Designing a nanobody against a Pseudomonas NUDIX domain-containing protein

The target is a NUDIX domain-containing protein from an unclassified Pseudomonas: MTASNAGLRKSPSKKHRATIIFLRGGKILFVRKRHAKWNLPGGRVEEDETPVKAAYREMTEETGITLGHVFYISEYKHDDVIHRLFESTISLPKGPQPRNEIVECRWLTLQELKGSNVNSSGRPLLKRWMDDAA

The starting nanobody, numbered sequentially along its chain: QVQLVESGGGLVQSGDSLRLSCTASGRISGFFAVGWYRQAPGKRRELVADISNDGSANYADSVKGRFTISRDNTKDTVYLQMNSLKPEDTAVYYCNAFDDDKAENYWGKGTQVTVSS

Computed backbone of the complex, before any changes:
């Protein structure tokens, strides 16, 4: 029996993370875990899950926001993580609320980010996002 | 394979209305959501409105109360009704959807909306 292992959706050789640039009014949403740097919302793409499904799930788990339309930007490798980068905007009147391991959500302009303690992946991902829009 | 085609743009005066259409050459019901973007010269693209496959709609603050997004799955079409147009609404309007199975964005070619004062 040579049933293909392709039917057992195995994890990629590298970790895939759905990462969301969530925009409102010229600001981008950042989240922070206790004792950690600011990071873009997102998380690991789980077994049997597509990157876009992970984006919807992680956004809800971390901030309580249900995403509407998402626009796929690209892959971007940083260290051992392959980011599947999405853009979206605020969908409902409720603002983000920190949930699960997130202790704070903050809206930051690009200028405010220059002085902020951001995870090492953050600025390269934002540059990728800005370059795509040009 | 799937294409999105925008229509309904034009030159109008401040206060006028326009209705944009985004028609898919394939099944639009397979997308999580469809978004309308706009881009003015020298500015970054802006998501103006989106509509999920369950019919939930969201709007940018700059258009809330003036624009309405809706969908007709029998025609594979998403509409953007734009009322009370202002000169700052001048832009090329695009629709976009992401096909997760193929990992592809579907863009339209855009439709120009120009609002004179």
């Amino acid at each position: 029996m040579t049933a293909s292992n392709a039917g057992l959706r195995k994890s990629p050789s590298k970790k895939h993370r759905a990462t969301i640039i969530f925009l409102r009014g010229g600001k981008i949403l950042f989240v922070r875990k206790r004792h950690a740097k600011w990071n873009l919302p997102g998380g690991r793409v789980e077994e049997d899950e597509t990157p876009v499904k992970a984006a919807y799930r992680e956004m809800t788990e971390e901030t309580g926001i249900t995403l509407g339309h998402v626009f796929y930007i690209s892959e971007y490798k940083h260290d051992d993580v392959i980011h599947r980068l999405f853009e979206s905007t605020i969908s409902l009147p409720k603002g983000p609320q920190p949930r699960n391991e997130i202790v704070e959500c903050r809206w930051l302009t690009l200028q405010e980010l220059k002085g902020s303690n951001v995870n090492s992946s953050g600025r390269p991902l934002l540059k990728r996002w800005m370059d795509d829009a040009a | 394979q799937v294409q999105l085609v925008e229509s309904g743009g034009g030159l109008v005066q401040s206060g006028d209305s326009l209705r944009l259409s985004c028609t898919a050459s394939g099944r639009i019901s397979g997308f999580f959501a469809v978004g309308w973007y706009r881009q003015a010269p020298g500015k970054r693209r802006e998501l103006v409105a989106d509509i999920s496959n369950d019919g939930s709609a969201n709007y940018a603050d700059s258009v809330k109360g003036r624009f309405t997004i809706s969908r007709d799955n029998t025609k594979d079409t998403v509409y953007l009704q734009m009322n009370s147009l202002k000169p700052e609404d001048t832009a090329v309007y695009y629709c976009n959807a992401f096909d997760d199975d193929k990992a592809e964005n579907y863009w339209g070619k855009g439709t120009q909306v120009t609002v004179s004062s």

All structures and outcomes here are computed predictions, and none has been tested by experiment.

Trial 1. What does N105I, in the binder's CDR3 loop, do to the starting design? Result: The modelled interaction gets much weaker. In the parent (the best design so far), Asn105 rests against the target's Phe71 and Tyr72 and hydrogen bonds to the Tyr72 backbone. Isoleucine might seem suited to aromatic neighbours, but its side chain cannot form that bond, which may explain the loss. The variant has no reliable pose from which to read new contacts.

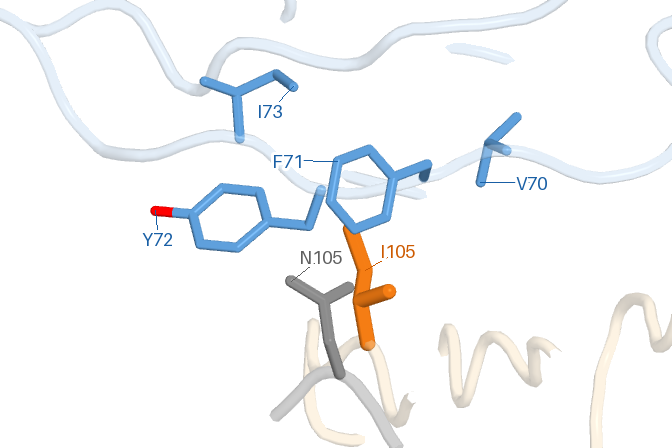
N105I overlaid near the target's Phe71 and Tyr72, with the old side chain gray, the new one orange and target residues blue. Only one of the repeated predictions is pictured each time, with dashes for its possible hydrogen bonds; the text goes by what most predictions agree on, which may be fewer bonds.

Trial 2. How does N105Y fare at the same binder position? Result: It is far inferior by the score. Tyrosine could in principle stack with the target's Phe71 or Tyr72, but its hydroxyl lies much farther out than the asparagine amide. It probably cannot replace the bond to the Tyr72 backbone, although the binding arrangement is too uncertain to show this.

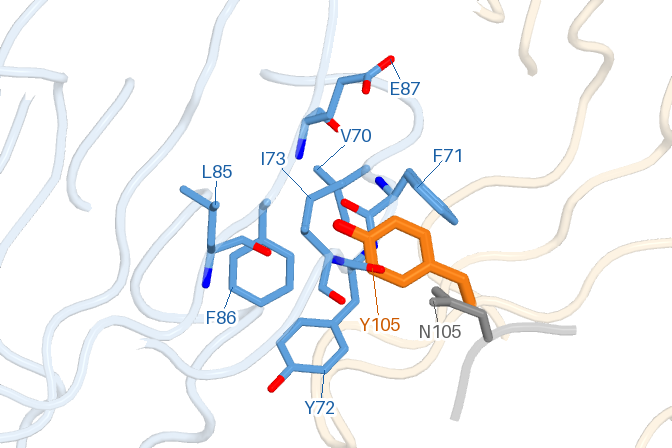
N105Y overlaid near the target's Phe71, Tyr72 and Phe86.

Trial 3. Asn58, in the binder's CDR2, lies against the target's Ser91. What follows from N58W? Result: The modelled interaction gets weaker, and the complex cannot be placed with confidence. Tryptophan puts a large double ring where a small polar group met a target loop, so a lack of room is one plausible cause.

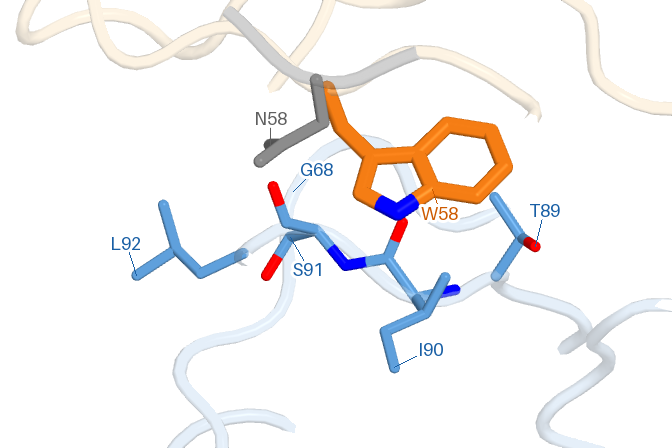
N58W overlaid near the target's Gly68, Ile90 and Ser91.

Trial 4. What happens with N58Y in the binder? Result: The score puts this variant far below the parent. Again an aromatic ring replaces the amide beside the target's Ser91, and no dependable pose emerges. Tyrosine is smaller than tryptophan yet fares worse, so bulk alone does not account for the two results.

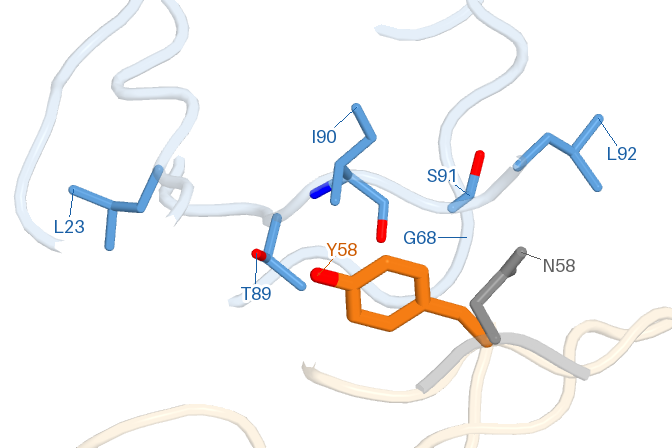
N58Y overlaid near the target's Gly68, Thr89, Ile90 and Ser91.

Trial 5. The binder's CDR2 residue Asp50 touches the target's Gly68 and His69 and hydrogen bonds to the His69 backbone. What is the effect of D50N? Result: The modelled interaction gets stronger, and this variant becomes the parent. Asn50 itself only grazes those two residues, while the contacts around it rearrange. The binder's Ala33 and Tyr37 both leave His69, with Tyr37 giving up a hydrogen bond and settling against the target's Phe71. The binder's Leu47 now meets His69, and its Asn58 gains a hydrogen bond to the Gly68 backbone. Removing a charge that was costly to bury may allow this better seating.

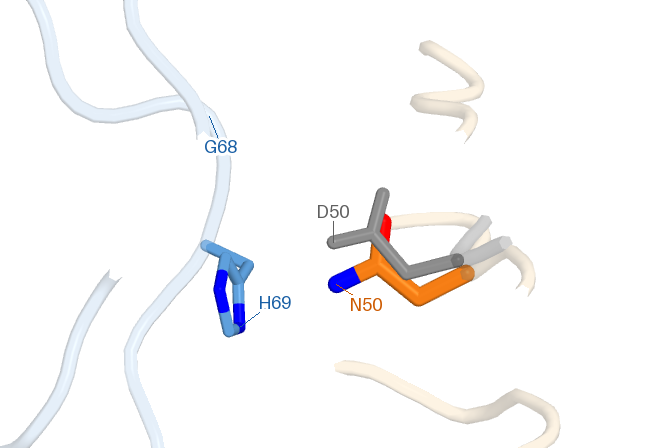
D50N in an overlay of the two designs, beside the target's Gly68 and His69.

Trial 6. With Asn50 in place, how does the binder respond to N58Q? Result: The modelled interaction weakens sharply. The parent's Asn58 sits against the target's Gly68 and bonds to its backbone. Glutamine keeps the amide but carries it one carbon farther out, and the variant's pose is uncertain. Taken with the two aromatic replacements, this suggests that the site favors asparagine's short reach and particular shape.

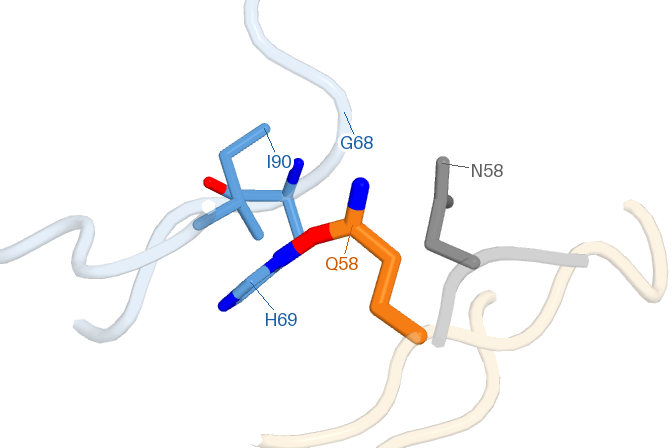
N58Q beside the target's Gly68, His69 and Ile90.

Trial 7. What does Y59V, the next position along the binder's CDR2, change? Result: The variant is about level with the parent by the score, and Tyr59 is retained. Both the tyrosine and the valine merely brush the target's Ile90. A side chain so marginal to the interface probably has little to lose by shrinking.

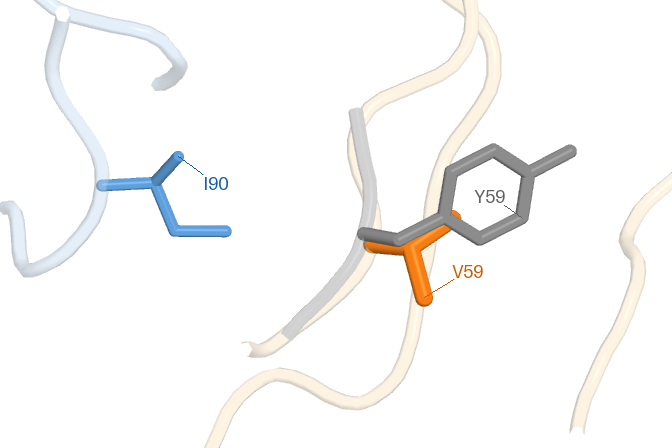
Y59V beside the target's Ile90.

Trial 8. Phe32, in the binder's CDR1, packs against the target's Val52 and Tyr56. How does F32Y compare? Result: It is far inferior by the score, with no trustworthy pose. The mutation adds just a hydroxyl to the ring. That group may crowd the target helix, or sit against a nonpolar surface without a hydrogen-bonding partner.

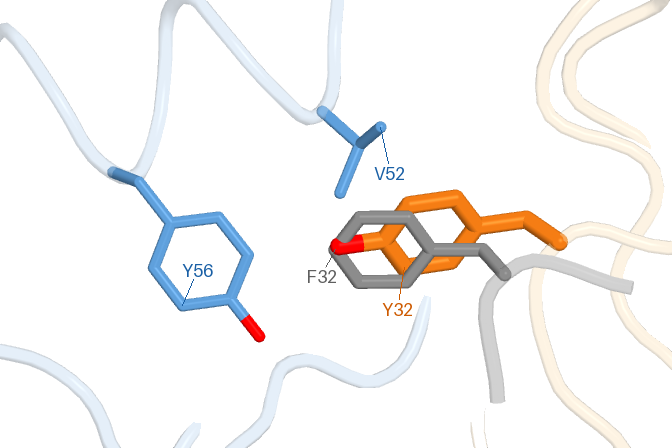
F32Y beside the target's Val52 and Tyr56.

Trial 9. Lys102, in the binder's CDR3, has no lasting contact with the target. What comes of K102W? Result: The modelled interaction becomes much weaker, and the binder's placement is uncertain. No contact of the lysine explains this. Replacing a flexible, charged residue with a bulky aromatic one might alter the shape of the loop that carries Phe98 and Asn105.

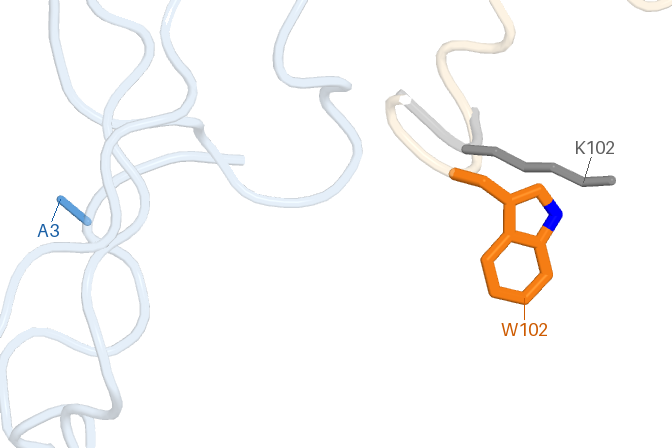
K102W shown with the target's Ala3.

Trial 10. What does N105Y do in a binder that now carries Asn50? Result: By the score, it is far inferior to the parent. Asn105 in this parent still touches the target's Phe71 and bonds to the Tyr72 backbone, while the tyrosine variant again lacks a reliable pose. The same outcome in two backgrounds suggests a local requirement that D50N does not relieve.

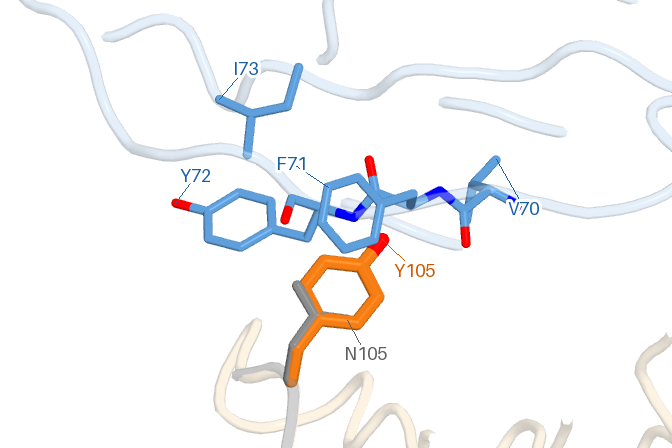
N105Y overlaid near the target's Val70, Phe71, Tyr72 and Ile73.

Trial 11. How does the binder fare with N105D? Result: A much weaker modelled interaction follows, with no well-defined pose. Aspartate nearly matches asparagine in shape, but it is charged and its side chain cannot donate a hydrogen bond. Isoleucine, tyrosine and aspartate all lack the short, neutral amide, which points to its bond with the target's Tyr72 backbone as the likely common loss.

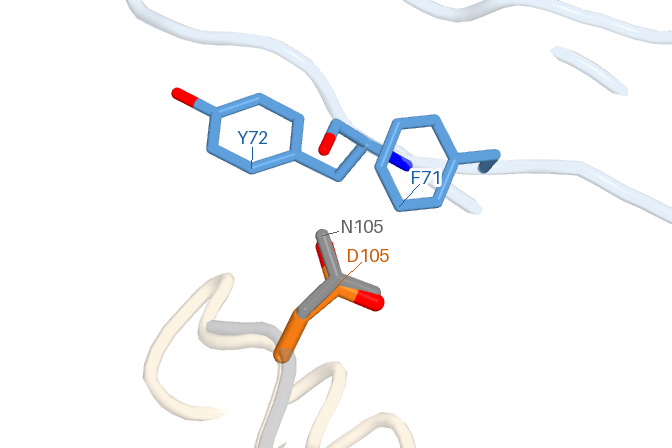
N105D overlaid near the target's Phe71 and Tyr72.

Trial 12. Ala103, in the binder's CDR3, touches the target's Tyr72. What is the outcome of A103Y? Result: The modelled interaction gets much stronger, and the mutation joins D50N in the new parent. Tyr103 keeps the Tyr72 contact, extends to the target's Pro51 and Phe86, and hydrogen bonds to the Val52 backbone. The ring appears to fill a nonpolar space that a methyl group could not, with its hydroxyl finding a polar partner. The binder's Phe98 and Asp100 lose their packing against Val52, evidently an affordable cost.

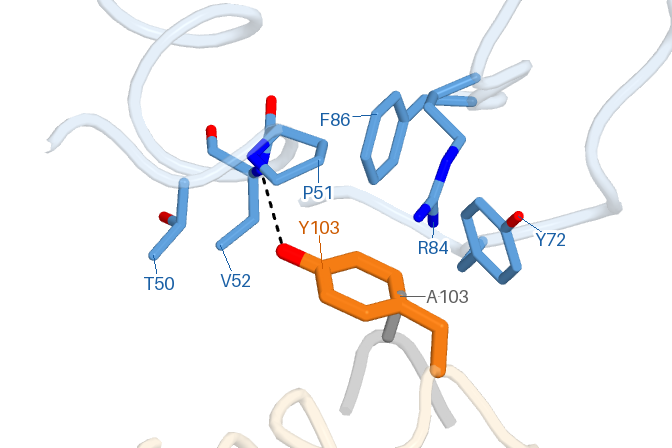
A103Y among the target's Pro51, Val52, Tyr72 and Phe86.

Trial 13. Asp100, also in the binder's CDR3, now only skims the target's Val52. What does D100I do? Result: The variant is far inferior by the score. Yet Ile100 packs against Val52, the binder's Phe98 and Tyr103 also gain packing there, and its Tyr37 regains a hydrogen bond to the target's His69. These added contacts do not explain the decline. Aspartate may help shape the loop or suit an exposed position, and a longer set of contacts need not mean a better design.

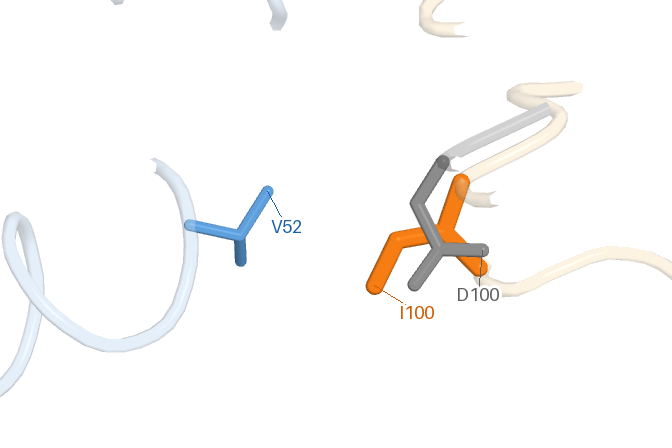
D100I beside the target's Val52.

Trial 14. What is the effect of F32K in the binder's CDR1? Result: The modelled interaction is much weaker than the parent's. Phe32 lies against the target's Val52, whereas Lys32 makes only glancing contact with Val52 and Tyr56. Both tyrosine and lysine bring a polar tip to this position, so their results together suggest that it favors a wholly nonpolar side chain.

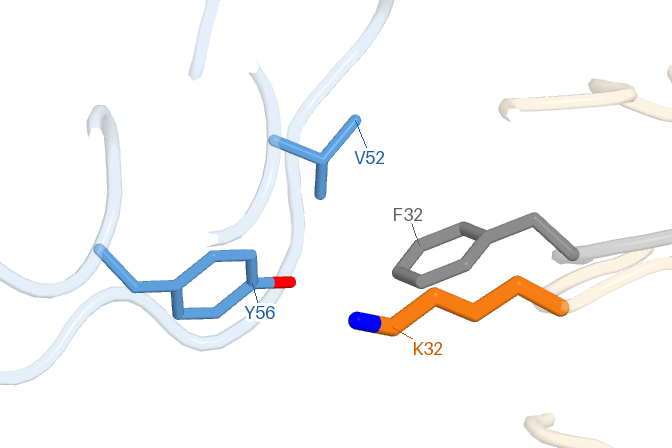
F32K beside the target's Val52 and Tyr56.

Trial 15. Phe98, in the binder's CDR3, rests on the target's Tyr72. How does F98Q turn out? Result: It proves far inferior by the score. Gln98 contacts the target's Phe71 instead, and the binder's Asp100 returns to Val52. Meanwhile the binder's Tyr103 loses both its bond to the Val52 backbone and its contact with Phe86. Phe98 therefore seems to supply aromatic packing and to help hold Tyr103 in position.

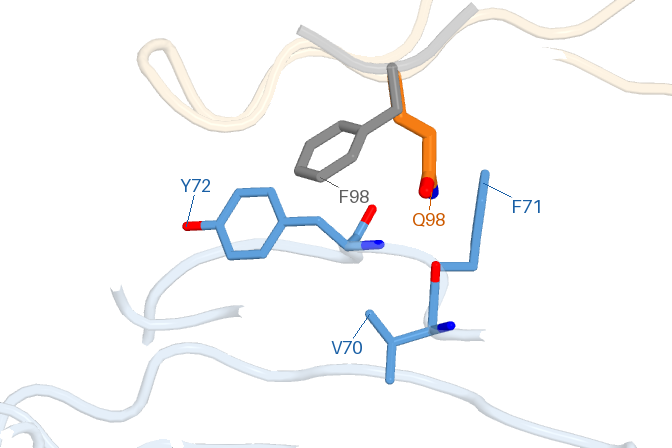
F98Q beside the target's Val70, Phe71 and Tyr72.

The best design overall carries D50N and A103Y. It is far superior to the starting design by the score, and its interface is predicted with confidence.

Its sequence is: QVQLVESGGGLVQSGDSLRLSCTASGRISGFFAVGWYRQAPGKRRELVANISNDGSANYADSVKGRFTISRDNTKDTVYLQMNSLKPEDTAVYYCNAFDDDKYENYWGKGTQVTVSS

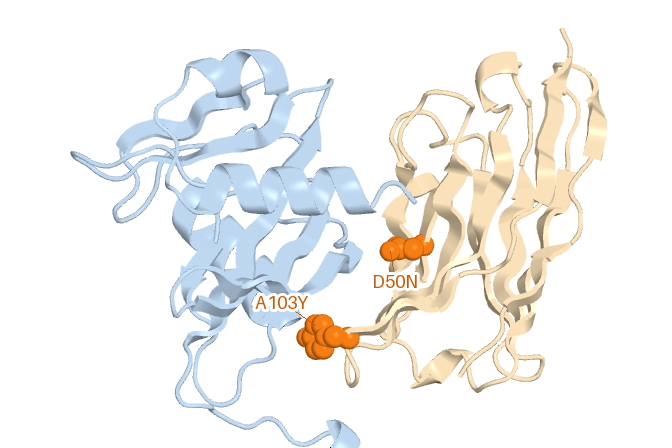
The final complex, with the target pale blue, the binder pale orange and the side chains that differ from the start as orange spheres.

The predictions favor a binder that covers the target's Phe71 and Tyr72 and the nearby Pro51, Val52 and Phe86 with aromatic side chains. On the binder, that means phenylalanine at 32 against Val52, phenylalanine at 98 against Tyr72, and tyrosine at 103, where it both packs and bonds to the Val52 backbone. Short, neutral amides are favored along the target's backbone, with the binder's Asn105 bonding to Tyr72 and its Asn58 to Gly68. Asparagine is also preferred to aspartate at binder position 50.

The binder's framework completes the modelled interface, though no trial mutates these residues. Its Tyr37, Arg45 and Trp107 gather on the target's Phe71, and its Leu47 meets His69 and Ile90. Salt bridges join the binder's Arg44, Arg45 and Asp61 to the target's Glu87, Asp132 and Arg24, respectively, and Arg44 also contacts the target's Trp129.

The predictions disfavor polar replacements for the binder's Phe32 and Phe98, larger side chains at 58, and isoleucine, tyrosine or aspartate at 105. They also disfavor isoleucine at 100 and tryptophan at 102, even though the original charged residues there hardly meet the target. Position 59 tolerates valine without benefit. Added bulk is favored only at 103, where the new side chain finds both a surface to pack against and a hydrogen-bonding partner.